# Substitutions in a minibinder against macrophage migration inhibitory factor

The target is macrophage migration inhibitory factor from a seed plant.

Target sequence: MPCLYISTNVSLDGVDTDPIFSELTKAVSTIIGKPENYVMVILKGSVAISFEMNKTPAAYAEIVSMGGINSDVKKKLIATIGTILQSKLSVPRTRFFLKVYDTTAGRNYSKL

Starting binder sequence: MKLVSTAELKDGSKLVGYFDEDTNTVYVVFIDKDGEETIIGAATVSASEYVSFAKDVVLNEIVNRNYKPKGEVEVIDEN

A model of the two together, with the target as the first chain:
């Protein structure tokens, strides 16, 4: 189950989030190669963010996926999610960061 | 401070990720063709995740600033 977590200082008041969730879900599904009904998206607005010592629009995102991650997938996720947040929430690309976690490796649990 | 990740760009410049063990901070640095360094970002990270973060910050800058890399982001300090 891919999980996309987004925190932004942009307010979601008066924003129609339905197309944002729809576009993000489709992007994650297509790029990672998993069905849309397995994708979870969490969008948190009005989070206090300071970046470059200022509070202009910014976003931090994490994606956690068991499988479907490689360098090309990471590039596509950063580009596509960044474009959606820029067009929908006016977050500049240079103030967006995506951290990608791949949980496929079973060795992370071997000591249990 | 140690060098953790690097990406060479087609114009002869580089993007690098450094880790400062004293502050647990990853820096992303642009190095021009003449060797002049500019810090373009920083993030405090856990000591267990700094290699992964150093790789991802360089990759994010490549994509978000439209840099043209010669190859993939390389990790230098994997041991």
């Amino acid at each position: 189950m891919p999980c996309l977590y987004i925190s932004t200082n942009v307010s979601l008041d008066g924003v129609d989030t339905d197309p944002i969730f729809s576009e993000l879900t489709k992007a994650v599904s297509t790029i990672i190669g998993k069905p849309e009904n397995y994708v979870m998206v969490i969008l948190k607005g009005s989070v206090a963010i300071s970046f470059e010592m200022n509070k202009t629009p910014a976003a931090y995102a994490e994606i956690v996926s068991m499988g479907g991650i490689n360098s090309d997938v990471k590039k596509k996720l950063i580009a596509t999610i960044g474009t959606i947040l820029q067009s929908k929430l006016s977050v500049p690309r240079t103030r967006f960061f995506l951290k990608v976690y791949d949980t496929t490796a079973g060795r992370n649990y071997s000591k249990l | 401070m140690k060098l953790v990740s690097t990406a060479e760009l087609k114009d002869g410049s580089k993007l690098v990720g450094y880790f400062d063990e004293d502050t647990n901070t990853v820096y992303v640095v642009f190095i021009d063709k003449d060797g002049e360094e500019t810090i373009i970002g920083a993030a405090t990270v856990s000591a267990s995740e700094y290699v992964s973060f150093a790789k991802d910050v360089v990759l994010n800058e490549i994509v978000n600033r439209n840099y043209k890399p010669k190859g993939e982001v390389e990790v230098i300090d994997e041991n």

All structures and binding effects described here are computed predictions, and experiments could show something different.

## Round 1: p.Lys10Glu/p.Phe53Trp

The pair p.Lys10Glu/p.Phe53Trp leaves predicted binding about unchanged, so the starting design remains the running best. Phe53, on the binder's helix, rests against target Phe97 and Lys99. The larger tryptophan keeps both contacts and also reaches target Tyr60, without evident benefit in this pairing. Binder loop position 10 has no stable target contact with either charge.

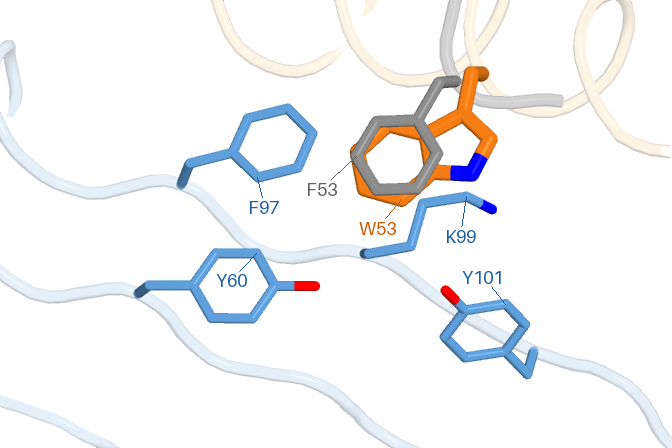
Substitution p.Phe53Trp, with the old side chain gray, the new one orange, and target Tyr60, Phe97, Lys99 and Tyr101 blue. The close-ups each come from a single predicted structure, whose polar contacts are dashed; the text counts only contacts that most of the models share.

## Round 2: p.Phe53Trp/p.Val57Met

Introducing p.Phe53Trp/p.Val57Met is predicted to boost binding, and both substitutions are carried forward. Binder Trp53 again adds target Tyr60 to its contacts. One helical turn away, Met57 lies against target Phe97, as valine did. Elsewhere, binder Arg65 gains a salt bridge to target Glu52, while binder Lys55 comes near the similarly charged target Lys74.

Since Trp53 brought no gain in round 1, the long, flexible methionine may fit the target's aromatic ring better, either alone or together with tryptophan.

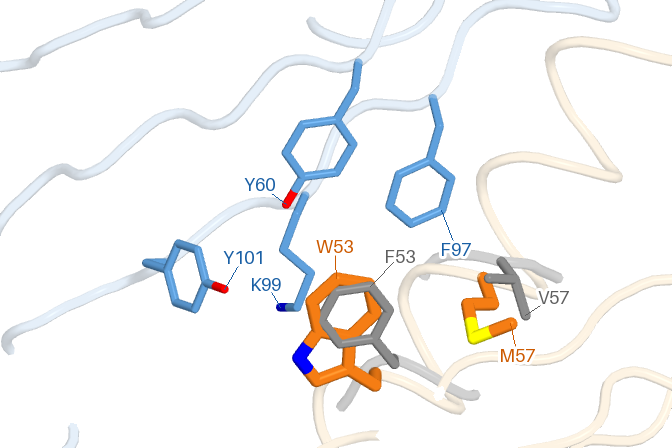
Substitutions p.Phe53Trp/p.Val57Met beside target Tyr60, Phe97 and Lys99.

## Round 3: p.Ser48Asp/p.Glu49Trp/p.Asn60Ile

With p.Ser48Asp/p.Glu49Trp/p.Asn60Ile, the design is predicted to bind far worse than the running best and is dropped. Binder Asn60 normally sits against target Ile78 and Phe97 and hydrogen-bonds to the backbone of target Leu98. Isoleucine has no polar group to make that bond.

This loss is a plausible cause, because binder loop residue Ser48 has no lasting contact and Glu49 only grazes target Tyr101. The variant cannot be placed reliably on the target, so its own contacts are unknown.

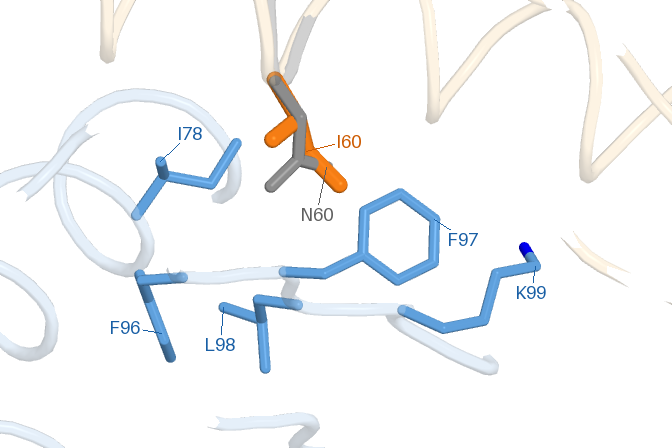
Substitution p.Asn60Ile with target Ile78, Phe97 and Leu98.

## Round 4: p.Trp53Tyr/p.Arg65His

The substitutions p.Trp53Tyr/p.Arg65His are predicted to diminish binding sharply, and neither is kept. In the running best, Trp53 touches target Tyr60, Phe97 and Lys99, while binder Arg65 pairs with target Glu52 and leans on Thr94. Tyrosine offers a smaller ring system, and histidine is shorter than arginine and mostly uncharged. Either change could matter, and no dependable model of the complex emerges to tell them apart.

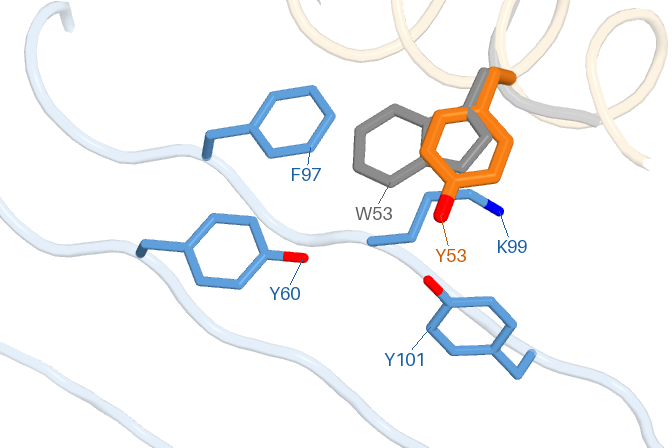
Substitution p.Trp53Tyr, overlaid on the earlier pose, near target Tyr60, Phe97 and Lys99.

## Round 5: p.Asp56Leu/p.Asn60Ala/p.Asp77Ala

The p.Asp56Leu/p.Asn60Ala/p.Asp77Ala variant is predicted to bind much worse, leaving the running best in place. Asp56, on the binder's helix, forms salt bridges with target Lys74 and Lys99 and a hydrogen bond to the backbone of target Val100. Leucine can supply none of these, and alanine at binder position 60 cannot bond to target Leu98 through its side chain.

Removing both polar anchors may explain why no clear binding mode is found. Binder Asp77 is a loop residue outside the interface.

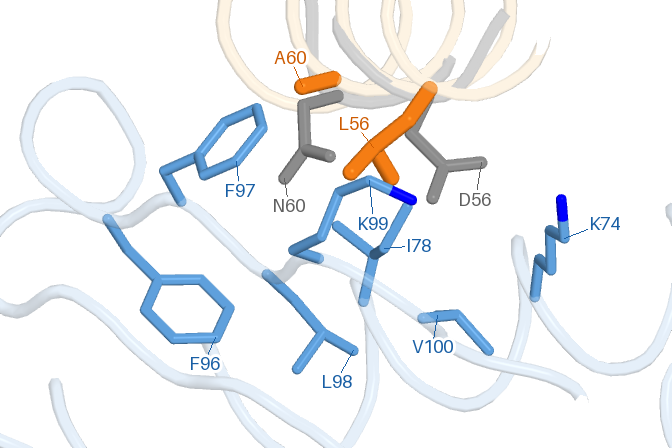
Substitutions p.Asp56Leu/p.Asn60Ala, overlaid on the earlier pose, with target Lys74, Leu98, Lys99 and Val100.

## Round 6: p.Glu49Asp/p.Lys55Arg/p.Asp56Asn

Combining p.Glu49Asp/p.Lys55Arg/p.Asp56Asn is predicted to diminish binding greatly, and the set is discarded. The binder keeps a negative charge at peripheral position 49 and a positive one at position 55, which was near target Lys74. Asparagine at 56 preserves the shape of aspartate but removes the charge that pairs with target Lys74 and Lys99. That charge therefore looks important, although the substitution is not isolated and the variant's placement is uncertain.

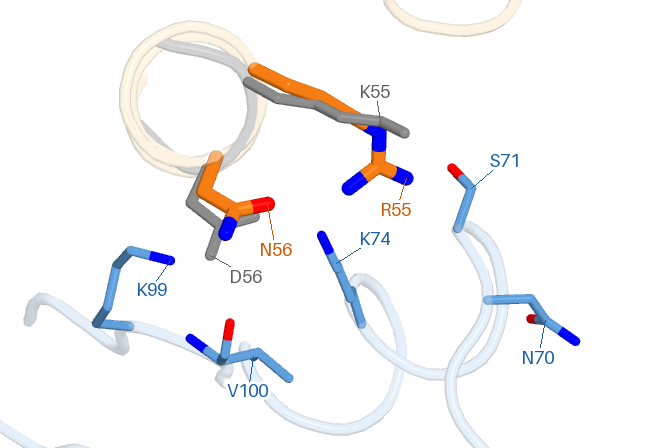
Substitutions p.Lys55Arg/p.Asp56Asn, overlaid on the earlier pose, near target Lys74, Lys99 and Val100.

## Round 7: p.Asp56Thr/p.Val75Gln

A design carrying p.Asp56Thr/p.Val75Gln is predicted to bind far worse and is not retained. Binder Val75 lies in a strand and does not engage the target, which points toward position 56. Threonine can form hydrogen bonds but cannot replace the salt bridges to the target lysines, and its branched side chain suits helices poorly. Without a trustworthy complex, an effect of Gln75 on the binder's fold also remains possible.

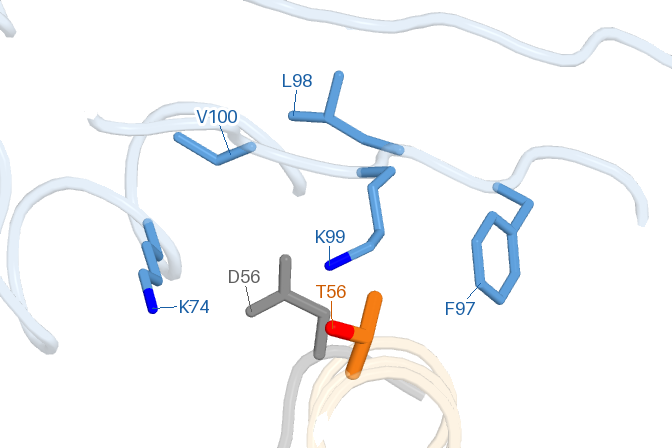
Substitution p.Asp56Thr with target Lys74, Lys99 and Val100.

## Round 8: p.Asp56Val/p.Asn60Tyr/p.Val63Leu

Together, p.Asp56Val/p.Asn60Tyr/p.Val63Leu are predicted to diminish binding severely, so the running best stands. All three lie on the contact face of the binder's helix. Valine removes the charge at 56, and tyrosine puts a bulky ring where Asn60 meets the target backbone. Leucine enlarges position 63, where valine nestles against target Lys75, Ile78 and Ala79. Lost polar bonds and crowding are both plausible, but the new contacts are unresolved.

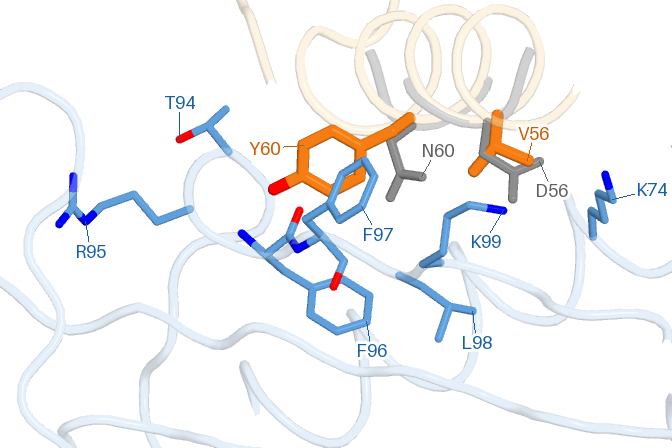
Substitutions p.Asp56Val/p.Asn60Tyr, overlaid on the earlier pose, beside target Lys74, Phe97, Leu98 and Lys99.

## Round 9: p.Asn60Ser/p.Val63Ile/p.Asn79Phe

After p.Asn60Ser/p.Val63Ile/p.Asn79Phe, the design is predicted to bind much worse and is set aside. No reliable arrangement of the two chains is obtained. Serine at binder position 60 is polar but may be too short to reach the backbone of target Leu98, while isoleucine at 63 could crowd the target helix around Ile78. Asn79, the binder's last residue, had no stable contact to lose.

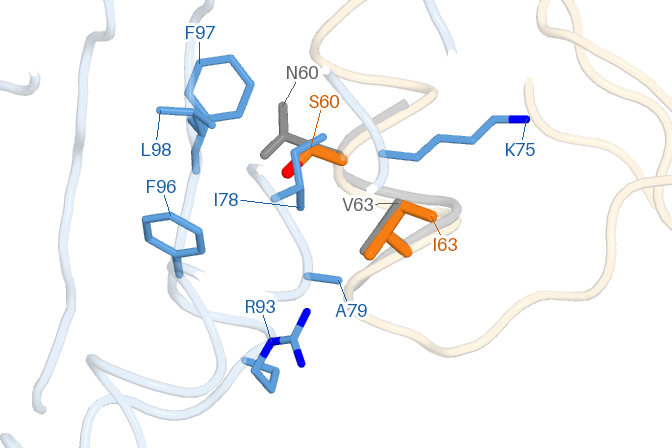
Substitutions p.Asn60Ser/p.Val63Ile with target Lys75, Ile78, Ala79 and Leu98.

## Round 10: p.Glu49Asp/p.Arg65Glu/p.Glu72Tyr

The set p.Glu49Asp/p.Arg65Glu/p.Glu72Tyr is predicted to diminish binding steeply and is not carried forward. Reversing the charge at binder position 65 could turn attraction to target Glu52 into repulsion. Binder loop residue Glu72 hydrogen-bonds to target Ser71 and forms a salt bridge with target Lys75, a pairing tyrosine cannot maintain. These changes seem more consequential than shortening binder Glu49, though the complex is too uncertain to confirm this.

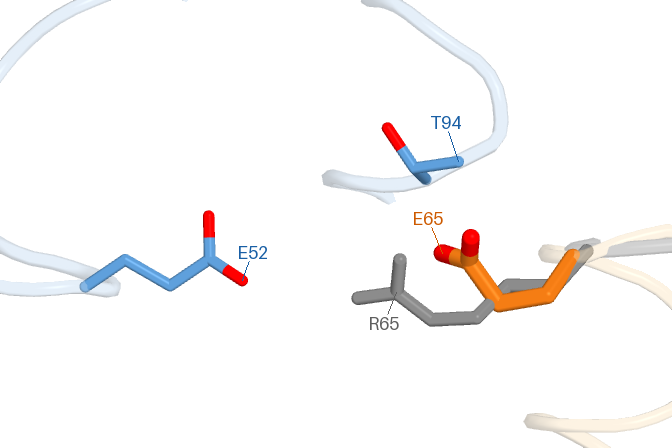
Substitution p.Arg65Glu, overlaid on the earlier pose, near target Glu52 and Thr94.

## Round 11: p.Glu49Asp/p.Asp56Asn/p.Asn64Glu

With p.Glu49Asp/p.Asp56Asn/p.Asn64Glu, the design is predicted to bind far worse, and the running best is unchanged. The first two substitutions recur from round 6. Binder Asn64, further along the helix, hydrogen-bonds to target Arg93 and the backbone of target Phe96. Glutamate is longer and lacks the amide's hydrogen-bond donor, so it may fit poorly despite the nearby arginine. The variant has no settled position on the target, and neutralizing Asp56 might alone account for that.

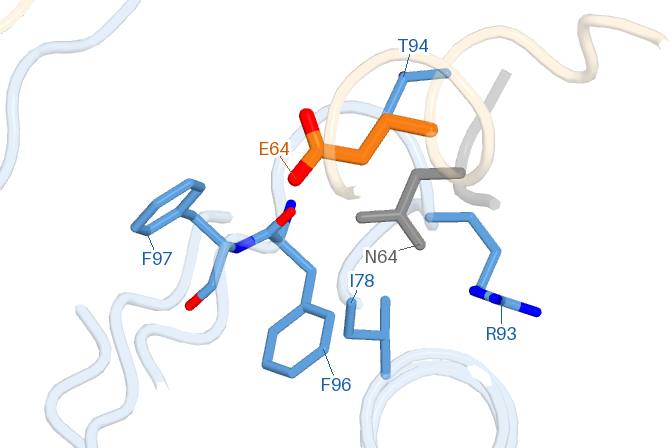
Substitution p.Asn64Glu, overlaid on the earlier pose, with target Arg93, Thr94 and Phe96.

## Round 12: p.Asn60Trp/p.Arg65Gln

Applying p.Asn60Trp/p.Arg65Gln is predicted to diminish binding greatly, and both substitutions are dropped. Tryptophan is probably too large for the space binder Asn60 occupies beside target Ile78 and Phe97, and glutamine at 65 gives up the charge that pairs with target Glu52. The resulting contacts cannot be assigned. Small, hydrophobic and aromatic replacements for Asn60 all accompany large predicted losses, though always alongside other substitutions.

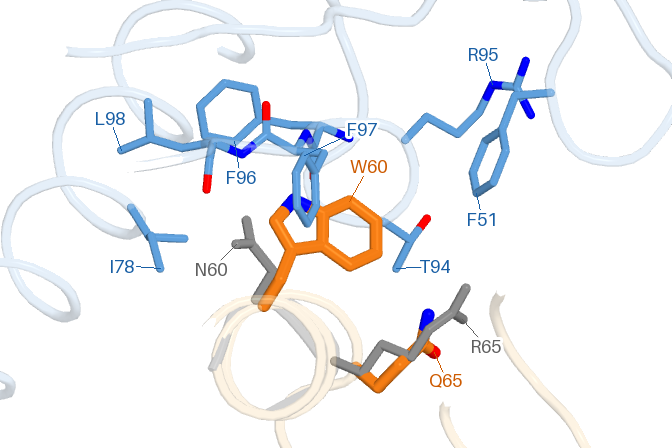
Substitutions p.Asn60Trp/p.Arg65Gln, overlaid on the earlier pose, beside target Ile78, Thr94, Phe97 and Leu98.

## Round 13: p.Gly17Ala/p.Lys55Glu

The p.Gly17Ala/p.Lys55Glu variant is predicted to bind better and becomes the running best. On the binder's helix, Lys55 placed a positive charge near target Lys74, whereas Glu55 forms a salt bridge with it. Exchanging repulsion for attraction is the likeliest explanation, although Ala17, in a binder strand off the interface, could help the fold. The gain comes even as binder Glu72 loses its contacts with target Ser71 and Lys75.

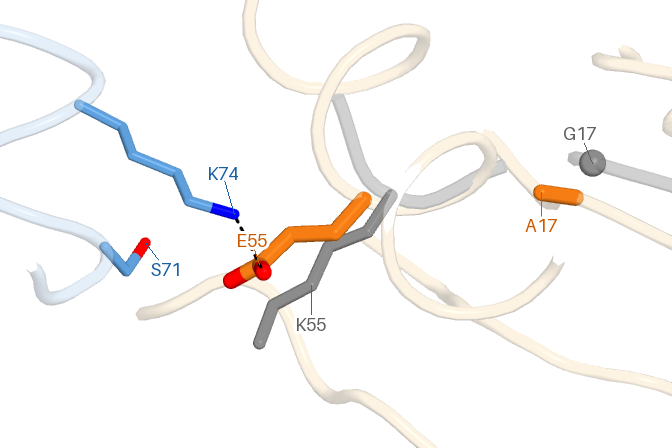
Substitutions p.Gly17Ala/p.Lys55Glu with target Ser71 and Lys74.

## Round 14: p.Phe30Tyr/p.Tyr67Phe/p.Lys70Val

Under p.Phe30Tyr/p.Tyr67Phe/p.Lys70Val, predicted binding stays about level, and the substitutions are not kept. The binder gains a hydroxyl at strand position 30, loses one at loop position 67 and sheds a charge at loop position 70. None of these residues consistently touches the target before or after, which fits the neutral result.

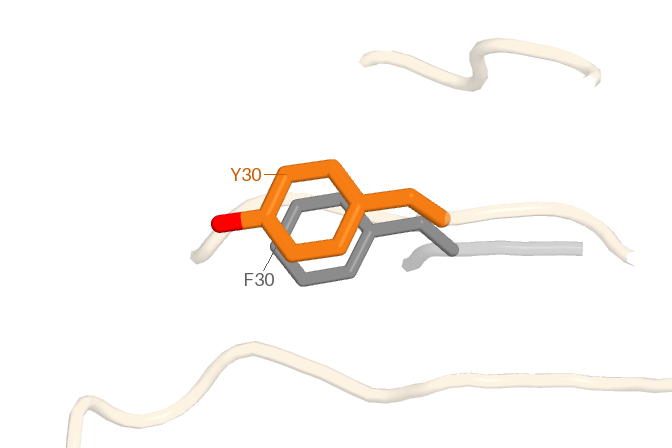
Substitution p.Phe30Tyr, with no target residue near enough to draw.

## Round 15: p.Glu49Leu/p.Asn64Glu/p.Arg65Lys

The combination p.Glu49Leu/p.Asn64Glu/p.Arg65Lys is predicted to diminish binding sharply and is discarded. Binder Glu49 has only a marginal contact to lose, and lysine preserves the positive charge at 65. With binder Asp56 intact this time, suspicion falls more clearly on losing the Asn64 hydrogen bonds to target Arg93 and Phe96. This remains an inference, since three residues change and no credible complex results.

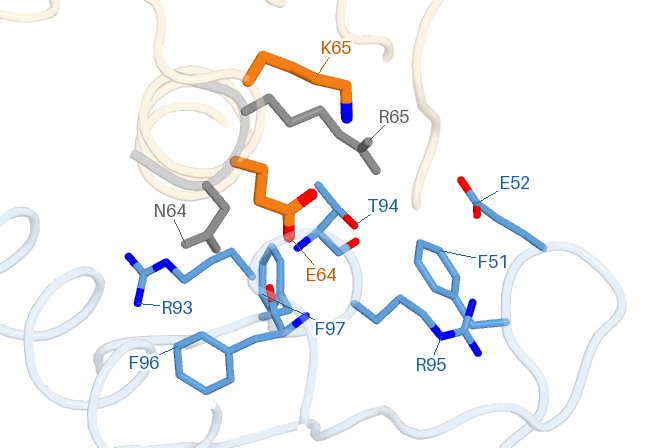
Substitutions p.Asn64Glu/p.Arg65Lys, overlaid on the earlier pose, near target Glu52, Arg93, Thr94 and Phe96.

## Round 16: p.Glu49Gln/p.Glu55Arg/p.Asn64Trp

A binder with p.Glu49Gln/p.Glu55Arg/p.Asn64Trp is predicted to bind much worse, so the running best holds. Besides neutralizing peripheral Glu49, it replaces the Glu55 salt bridge with a charge that could repel target Lys74. Lysine was tolerated at 55 in earlier designs, so the greater problem may be bulky tryptophan replacing the Asn64 amide beside the target backbone. The variant's binding geometry is undetermined.

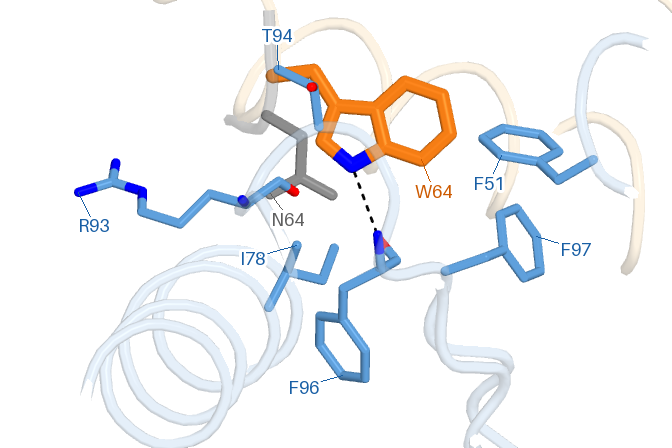
Substitution p.Asn64Trp with target Phe51, Ile78, Arg93 and Phe96.

## Round 17: p.Ser46Lys/p.Ala54Ser/p.Glu72Asp

Introducing p.Ser46Lys/p.Ala54Ser/p.Glu72Asp is predicted to boost binding, and all three enter the running best. Binder Glu72 has lacked a stable target contact since round 13, and the shorter Asp72 restores the salt bridge to target Lys75. This may contribute to the gain. Binder positions 46, in a loop, and 54, in the helix, stay out of steady contact, but indirect effects cannot be excluded.

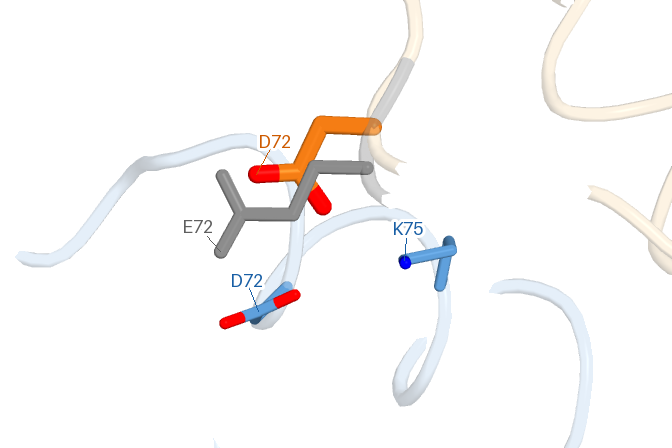
Binder substitution p.Glu72Asp beside the target's own Asp72 and Lys75.

## Round 18: p.Val58Ile/p.Glu61Ala/p.Lys70Val

The p.Val58Ile/p.Glu61Ala/p.Lys70Val variant is predicted to bind about as well as the running best and is not adopted. Binder helix positions 58 and 61 and loop position 70 make no persistent target contact in either form. Elsewhere, however, binder Arg65 separates from target Glu52 and Thr94, and binder Asp72 from target Lys75. The contacts do not explain the level outcome, which suggests these outer interactions may be dispensable.

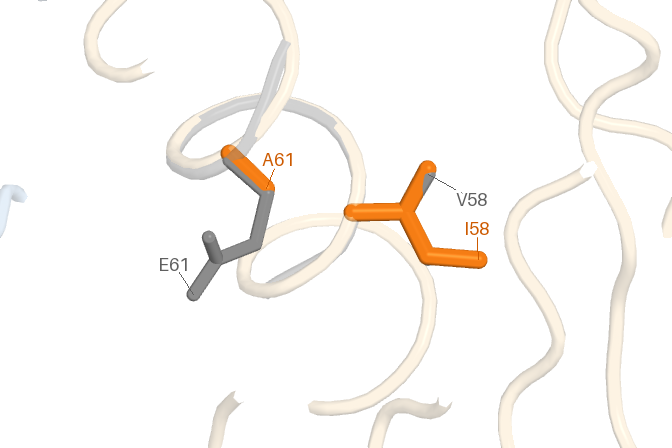
Substitutions p.Val58Ile/p.Glu61Ala, with no target residue close enough to show.

## The final design and what the target favors

The best design overall comes from round 17 and carries p.Gly17Ala/p.Ser46Lys/p.Phe53Trp/p.Ala54Ser/p.Lys55Glu/p.Val57Met/p.Glu72Asp. It is predicted to bind far better than the starting design, and its interface is modelled with confidence.

Final binder sequence: MKLVSTAELKDGSKLVAYFDEDTNTVYVVFIDKDGEETIIGAATVKASEYVSWSEDMVLNEIVNRNYKPKGDVEVIDEN

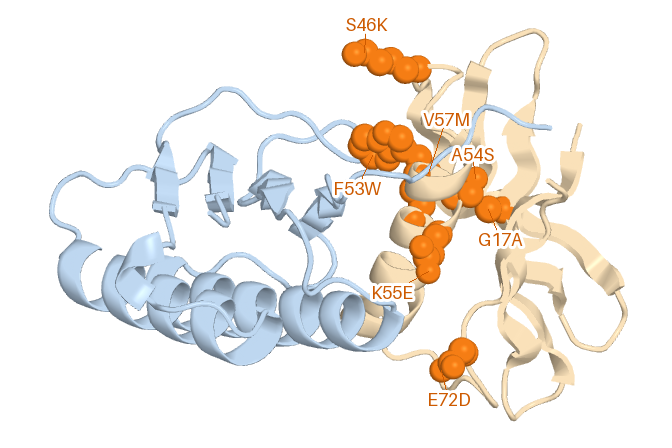
The whole final complex, with the target pale blue, the binder pale orange and side chains that differ from the start as orange spheres.

The predictions favor a binder helix that presents Asp56, Asn60 and Asn64 to the backbone of a target strand, at Val100, Leu98 and Phe96 respectively. These short polar side chains appear to need the right reach as well as the right bonding groups. Every variant that replaces one is predicted to bind far worse, although none is changed alone.

Around them, the favored binder covers target Phe97 with the large hydrophobic residues Trp53 and Met57, and sets Leu59 and compact Val63 against the target helix. It meets the target's lysines with acids: Asp56 pairs with Lys74 and Lys99, and Glu55 with Lys74. Binder Ser52 adds a hydrogen bond to target Lys99. Salt bridges from binder Asp72 to target Lys75 and from binder Arg65 to target Glu52 complete the interface, though their value is less certain.

The predictions argue against neutralizing binder position 56, placing a positive charge at 55, or trading the asparagines at 60 and 64 for other side chains, including large hydrophobic ones.